Side-chain replacements in a minibinder against a TerD domain-containing protein

The target was a TerD domain-containing protein from Anaeromicrobium.

Target sequence: MEITLQNNLIRGQKIVIGKIDRDNPLKIEIVHDILGGNMDLDFYVFPVKDNILEEKNMVYFNKPSSEDKNIILREDYNKNKSVKSLFVNLKDLDKDYDKIILALSYYKEVLDINELDLKVEAIERILKSNVFSIEEKLNLENETFVIGEIYKYKDQWKFNTVTYETKEFVVEAVRNLNNIKIM

Starting binder sequence: MKEILKAFRNKRKQVRFTKKFVKMELKKTGYNDPKLQKIYDELSKLEKALTEIVDELFEEEEK

Co-folded model of the target and the binder:
């Protein structure tokens, strides 16, 4: 019997998600503890074309669904845990975007504990197969964690593992890392 | 009560997001825009009020 170990991606690692002309519906799930009522942690999705982001196309808590419904964000939580689920239909996004940037923005006001364990798992929803996993320990003195980028390369969608934590606001961090113009 | 907590958490997130955007615009001016600074300060007061509401509702939810 062969024991299969889950391979967490590391910074700089790139993987193939699937061919652009194939159906590749993804569920990207983020699970973390809730450390108190004054903590916020929010999933931000930045669909980009030619390094241009239109603000109306962002997906986050204030606009949890893209206009075409191909990017949908859901959150469920109780007193102890939050589960954020992002649903992405990559096949239908091909005509509009060449990159989708995934990031978290977090805020805490006063906490004794400044570390947060984070688990990110991406699953292809037809075959229910694991596409990637990321485990990180966040420092809540920072404000932003850029998870990675889903991008086109030749005839494929790929994922680039960024795992970059910074004190910059999430919009600034995404702009600066990718030299993206926001309109 | 859970839905009320969700509503106020979302309102606070909106205020926090707006504050960050205003701060980003302030940074572009070298922090030399008194109007934007005043707006930021008023948003900070609103955030504090919403935080007090969320704290109360969160403690009830834990019971």
């Amino acid at each position: 019997m062969e024991i299969t170990l889950q391979n967490n991606l590391i910074r700089g690692q790139k993987i193939v998600i699937g061919k652009i002309d194939r159906d590749n519906p993804l569920k990207i799930e983020i699970v973390h503890d809730i450390l108190g009522g004054n903590m916020d942690l929010d999933f931000y999705v930045f669909p980009v074309k030619d390094n241009i982001l239109e603000e109306k196309n962002m997906v986050y808590f204030n606009k949890p669904s893209s206009e075409d419904k191909n990017i949908i964000l859901r959150e469920d939580y109780n007193k102890n845990k939050s589960v954020k689920s992002l649903f992405v239909n990559l096949k239908d996004l091909d005509k509009d975007y060449d990159k989708i940037i995934l990031a978290l923005s977090y805020y805490k006001e006063v906490l004794d504990i400044n570390e947060l364990d984070l688990k990110v798992e991406a699953i292809e929803r037809i075959l229910k197969s694991n596409v990637f996993s990321i485990e990180e320990k966040l420092n809540l003195e920072n404000e932003t964690f850029v998870i990675g980028e889903i991008y086109k390369y030749k005839d494929q969608w790929k994922f680039n593992t960024v795992t970059y934590e910074t004190k910059e606001f999430v919009v600034e961090a995404v702009r600066n890392l990718n030299n993206i113009k926001i309109m | 009560m859970k839905e009320i907590l969700k509503a106020f958490r979302n309102k606070r997130k909106q205020v926090r997001f707006t504050k960050k955007f205003v701060k980003m615009e302030l940074k572009k001016t070298g922090y030399n825009d008194p109007k934007l600074q005043k707006i930021y300060d008023e948003l900070s007061k609103l955030e504090k009020a919403l935080t007090e509401i969320v704290d109360e509702l969160f403690e009830e939810e834990e019971k």

Every structure and binding outcome described here was computed, and none was measured.

1. The first variant, K20V+D55Q, was made from the starting design, which served as the template until bettered. In the binder's first helix, Lys20 had formed a salt bridge with target Glu143 and rested against Phe169; in the second, Asp55 had grazed target Gly37 and Asn38. The variant was predicted to bind worse and was dropped. No reliable pose emerged. Loss of the salt bridge may have contributed, but the two replacements could not be separated.

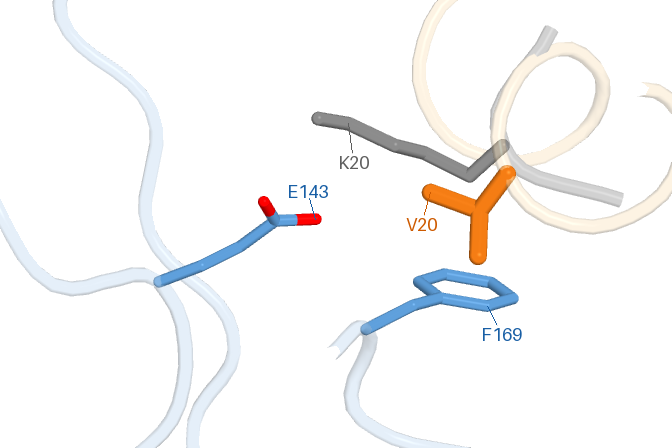
K20V, with the variant laid onto the template's pose near target Glu143 and Phe169, showing the old side chain in gray, the new in orange and target residues in blue. Dashes in these pictures mark polar contacts in a single prediction; the text counts only contacts that most of the models share.

2. K13L replaced a first-helix lysine that lay against target Asp40, Asp42 and Phe61 and formed salt bridges with Asp42 and Glu75. What it did, in essence, was leave predicted binding as it was, and the template stood. Leucine kept the packing without the charge, while binder Arg9 took up a salt bridge with target Glu75, which perhaps compensated.

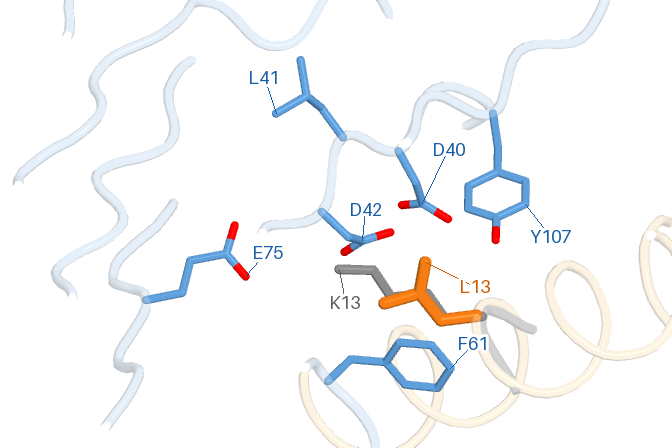
K13L beside target Asp40, Asp42, Phe61 and Glu75.

3. R16K altered a first-helix arginine that paired with target Asp40 and leaned on Tyr107. With this replacement, the binder was expected to bind less readily, and it was set aside. The complex could not be modelled with confidence. Since the charge was preserved, the site probably depended on arginine's reach or its flat guanidinium group, which can both engage a carboxylate and lie against a ring.

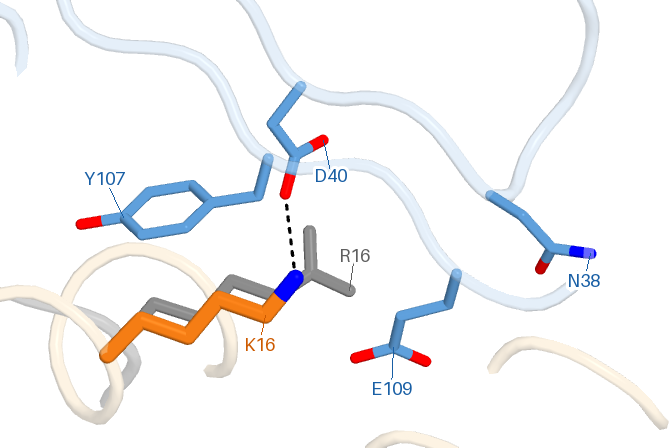
R16K among target Asn38, Asp40, Tyr107 and Glu109.

4. K13W returned to the binder lysine that contacted target Asp40, Asp42, Glu75 and Phe61. This variant was computed to bind far worse and was discarded. It yielded no dependable pose. Leucine had been tolerated here, so the bulk of the indole ring was a likelier cause than the missing charge.

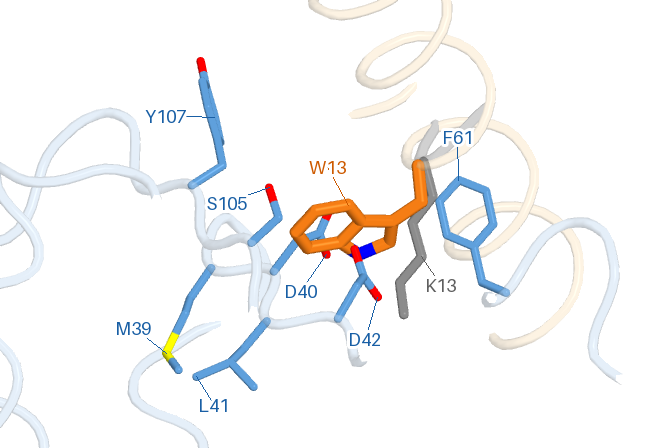
K13W, with the variant laid onto the template's pose near target Asp40, Asp42 and Phe61.

5. F17V shortened a first-helix residue that sat among the target's aromatic Tyr44, Tyr60, Phe61 and Phe169. Its effect was to leave predicted binding about the same, and it was not adopted. Valine reached only Phe61, while binder Phe21 gained a contact with target Val171. The contacts did not fully explain why so much packing could be spared.

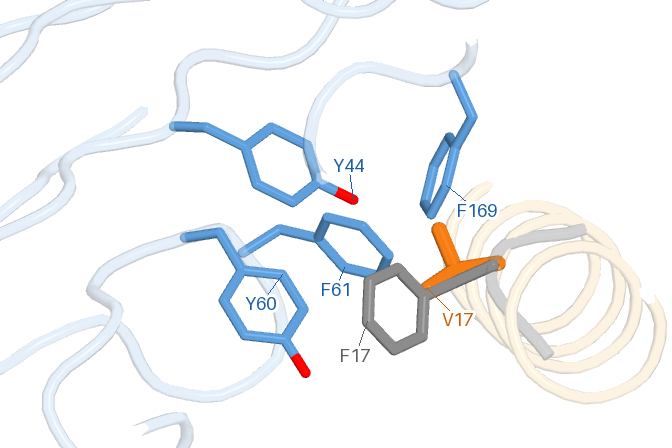
F17V beside target Tyr44, Tyr60, Phe61 and Phe169.

6. V54A trimmed a second-helix valine that had rested on target Gly37. The binder was predicted to bind much as before, and the template was retained. Alanine made no steady contact and the pose shifted, with binder Arg12 exchanging its salt bridge to target Asp40 for one to Glu109. The valine thus seemed to influence placement more than predicted strength.

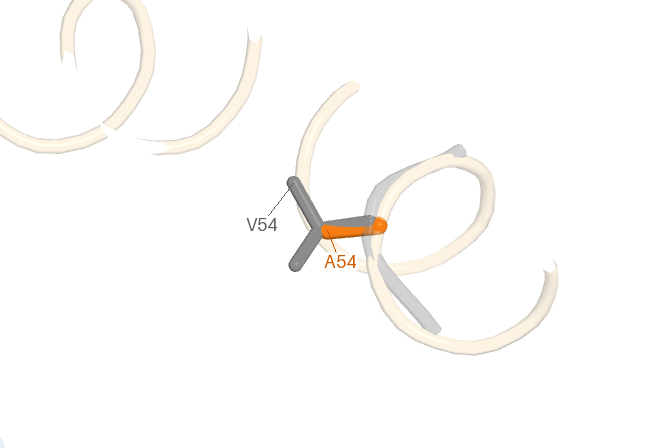
V54A, with the old binder laid onto the new pose and no target residue close enough to be drawn.

7. T51D+D55N changed two second-helix residues at the edge of the contact surface: Thr51 had brushed target Asn38 and Glu109, and Asp55 had brushed Gly37 and Asn38. The variant was predicted to bind better and became the template. Asp51 hydrogen-bonded to target Asn38, while Asn55 settled against Gly37 and bonded to the Asn38 backbone. Binder Arg12 also gained a hydrogen bond to the target's Met39 backbone. Short polar side chains appeared to suit this loop, although neither replacement could be credited alone.

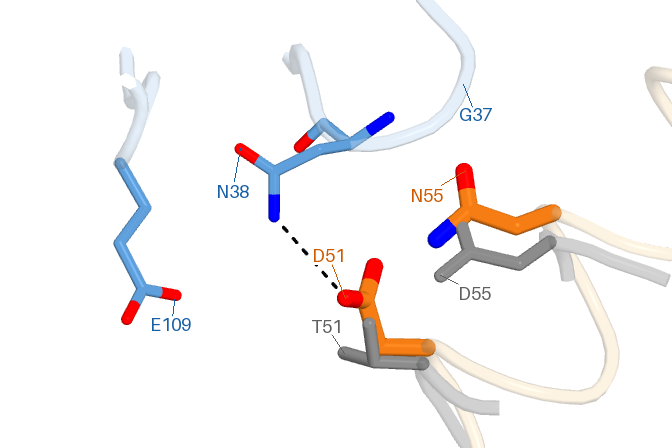
T51D+D55N beside target Gly37, Asn38 and Glu109.

8. R12K+F21I altered two first-helix residues. Arg12 had bonded to the backbone of target Gly37 and Met39, lain against Asn38 and paired with Asp40; Phe21 had touched target Phe169. Together the replacements reduced predicted binding, and they were dropped. Ile21 still reached Phe169, but Lys12 held no steady contact. This pointed to the arginine, whose several hydrogen-bond donors can serve backbone carbonyls and a carboxylate at once, though its role was not isolated.

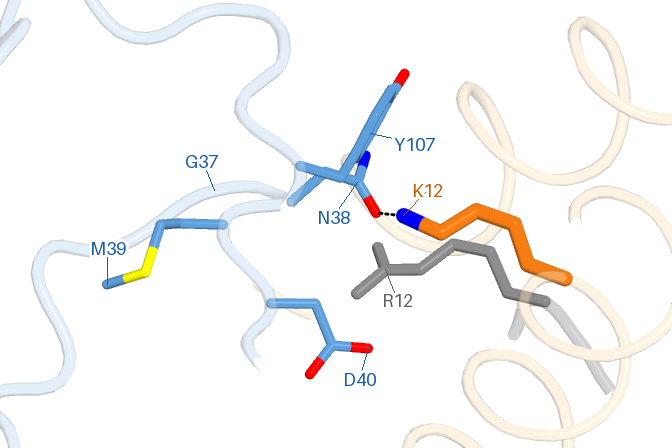
R12K beside target Gly37, Asn38, Met39 and Asp40.

9. E47M replaced a second-helix glutamate that only just reached target Tyr107. The binder was expected to bind about as readily as before, so the template stayed. Methionine lay against the tyrosine ring, but binder Arg12 lost its contacts with target Asn38 and the Met39 backbone. Gains and losses may have cancelled.

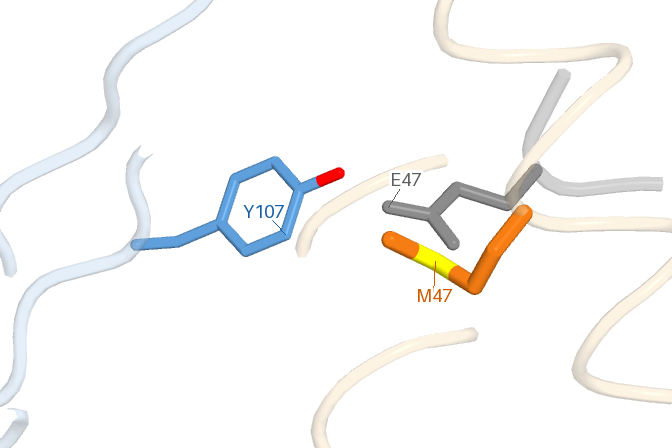
E47M beside target Tyr107.

10. F58W enlarged a second-helix residue that lay against target Ile34, Gly36, Gly37 and Lys79. The variant was computed to bind better and was carried forward as the template. Tryptophan kept these contacts and extended to target Tyr77, while binder Lys20 gained hydrogen bonds to target Ser105 and the Tyr106 backbone. Glycines leave the backbone exposed, and the broader ring probably covered this surface more fully.

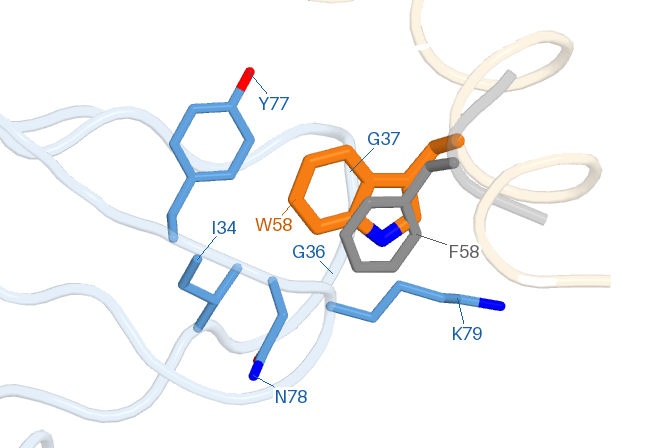
F58W beside target Ile34, Gly36, Gly37, Tyr77 and Lys79.

11. K20L+E59Y changed binder Lys20, now bonded to target Ser105 and Tyr106 and resting on Phe169, along with second-helix Glu59, which skimmed target Lys79. The pair sharply reduced predicted binding and was rejected. Leucine kept only the Phe169 contact. Tyr59 bonded to the target's Gly37 backbone, but binder Asp51 lost its bond to Asn38. Removal of the lysine's amino group was a plausible cause, although the tyrosine may have shared in the effect.

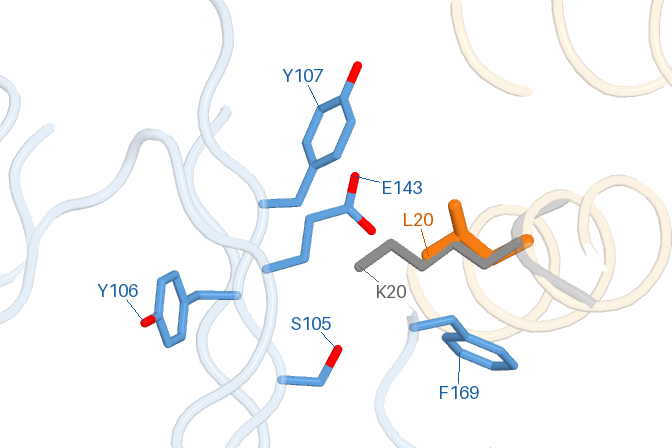
K20L beside target Ser105, Tyr106 and Phe169.

12. K2Y+R12Q replaced binder Lys2, which had no steady target contact, and Arg12, which engaged the target from Gly37 to Asp40. The binder was then predicted to bind far less readily, and the template was kept. Tyr2 bonded to target Asp76 and to the backbone of Tyr77, whereas Gln12 merely grazed Glu109. Binder Arg16 also lost its salt bridge to target Asp40. The new contacts apparently could not offset these losses, though Arg12 had again been changed only in company.

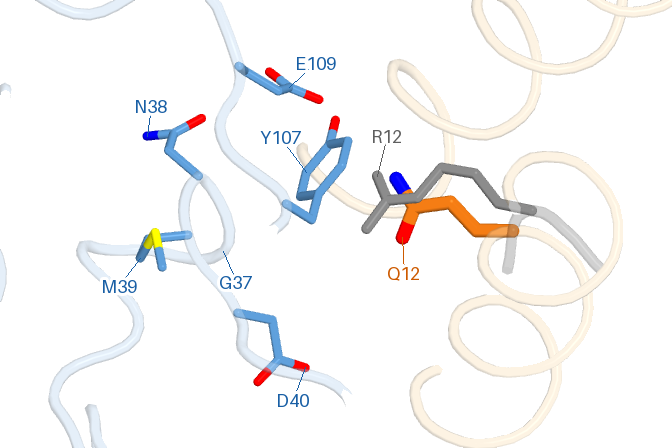
R12Q among target Gly37, Asn38, Met39, Asp40 and Glu109.

13. K20G removed the binder side chain that bonded to target Ser105 and Tyr106 and touched Phe169. This variant was predicted to bind worse and was dropped. Glycine scarcely reached Phe169, and binder Arg12, Arg16 and Asp51 lost hydrogen bonds to the target's Asn38–Met39 segment. The lysine may therefore have helped to seat the wider interface; glycine also tends to loosen a helix.

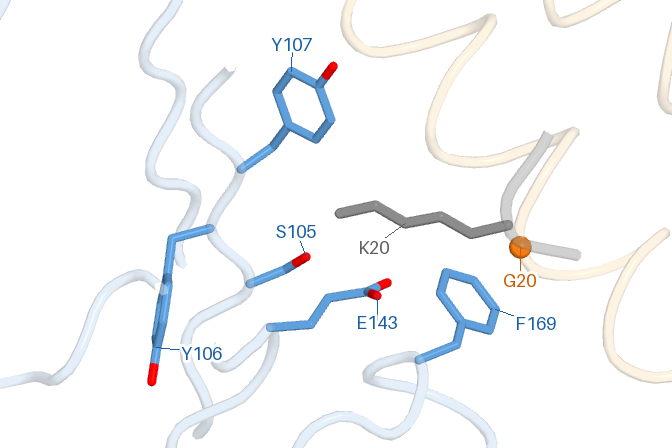
K20G beside target Ser105, Tyr106 and Phe169.

14. N55K replaced the binder asparagine that sat against target Gly37 and bonded to the Asn38 backbone. Its effect was a large fall in predicted binding, and it was not retained. Lysine found no steady partner and the pose shifted, parting binder Arg9 from target Tyr77. A long, charged side chain was probably ill suited to so close an approach to the backbone.

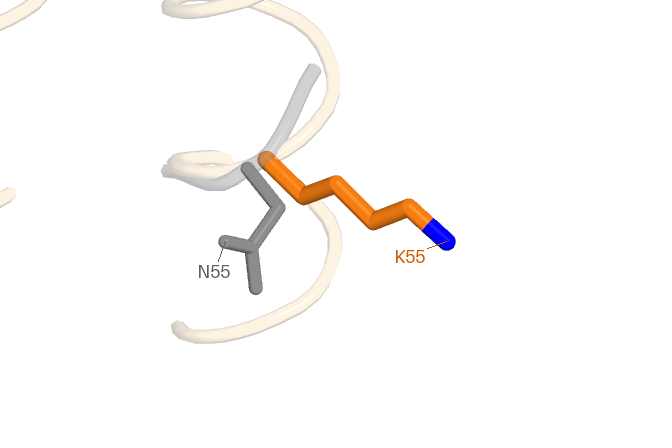
N55K, with the old binder laid onto the new pose and no target residue close enough to be drawn.

15. K20M put an uncharged side chain of similar length in place of the binder lysine contacting target Ser105, Tyr106 and Phe169. The binder was expected to bind far less readily, and the variant was discarded. Methionine preserved the Phe169 contact but neither hydrogen bond. Together with the valine, leucine and glycine variants, this suggested that the site needed lysine's charged, hydrogen-bonding tip. The contacts did not explain why methionine fared worse than glycine.

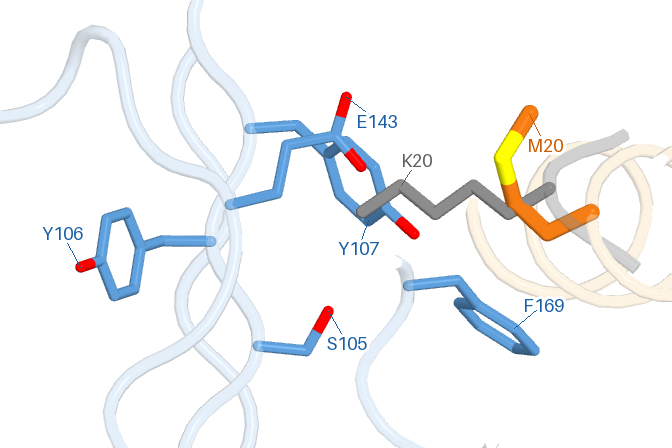
K20M beside target Ser105, Tyr106 and Phe169.

16. E52K reversed the charge of a second-helix residue with no steady target contact. The variant brought neither gain nor loss in predicted binding, and the template stood. Lysine likewise made no lasting contact, consistent with a position outside the interface.

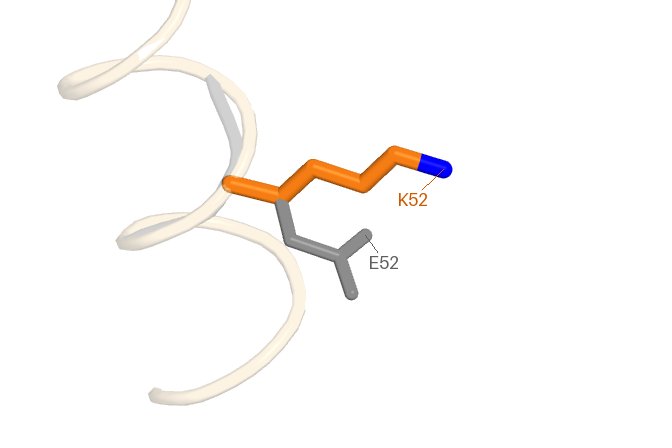
E52K, with no target residue close enough to be drawn.

17. R16K+F17D changed neighbors in the first helix. Arg16 had engaged target Asp40, Tyr107 and the Asn38 backbone, and Phe17 had lain among target Tyr44, Tyr60, Phe61 and Phe169. The replacements greatly reduced predicted binding and were dropped. No trustworthy pose was obtained. R16K had already been unfavorable alone in an earlier template, and a carboxylate among aromatic rings may have added a desolvation penalty that valine had avoided.

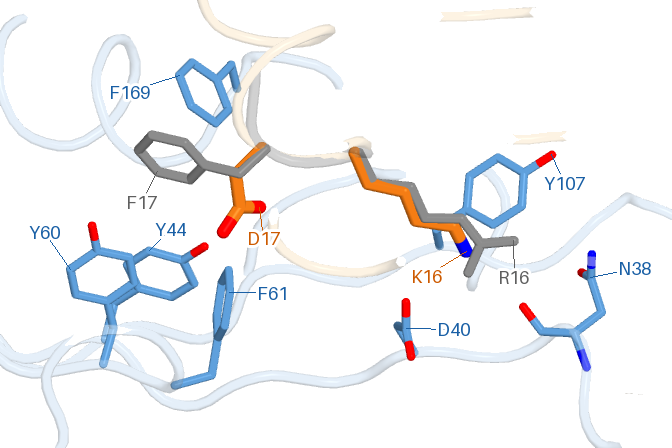
R16K+F17D, with the variant laid onto the template's pose near target Asp40, Tyr44, Tyr60, Phe61, Tyr107 and Phe169.

18. Y31F removed the hydroxyl from a binder loop residue that had no steady contact with the target. The binder was predicted to bind as before, and the replacement was not kept. Phenylalanine also stayed clear of the target, so the hydroxyl appeared to play no part in the interface.

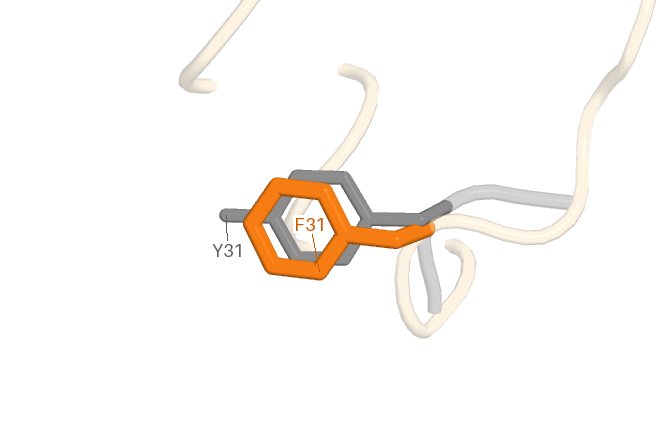
Y31F, with no target residue close enough to be drawn.

The best design overall was the tenth variant, carrying T51D+D55N+F58W. It was predicted to bind far better than the starting design, and its interface was modelled with confidence.

Final binder sequence: MKEILKAFRNKRKQVRFTKKFVKMELKKTGYNDPKLQKIYDELSKLEKALDEIVNELWEEEEK

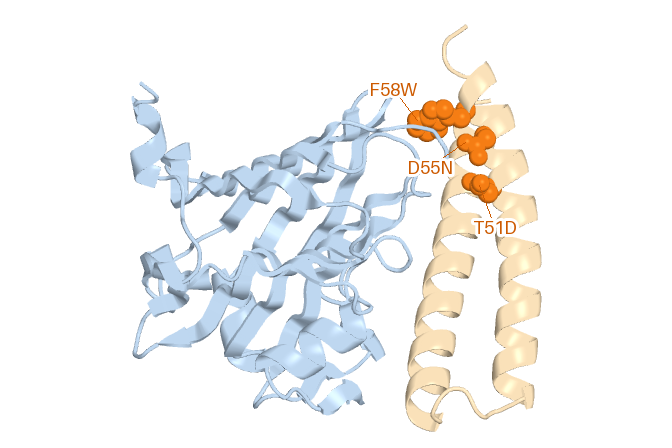
The final complex, with the target in pale blue, the binder in pale orange and the side chains that differ from the start as orange spheres.

The predictions favored a binder whose first helix presented basic side chains to the target's acidic and polar groups. Arginine was preferred at position 16, facing target Asp40 and Tyr107, and probably at position 12, facing Gly37 to Asp40; charge alone did not appear sufficient. Position 20 favored lysine, which could reach target Ser105 and Tyr106 while resting on Phe169. Position 13 accepted lysine or leucine, and position 17 phenylalanine or valine against the target's aromatic patch.

On the second helix, the predictions favored a close fit to the target's Ile34–Asn38 loop, with the short polar pair Asp51 and Asn55 and a broad aromatic ring, Trp58, extending to target Tyr77. They argued against tryptophan at binder position 13, lysine at 16 or 55, glycine or hydrophobic residues at 20 and, less certainly, lysine or glutamine at 12 and an acid at 17. The replacements tried at positions 31, 47, 52 and 54 offered no predicted benefit.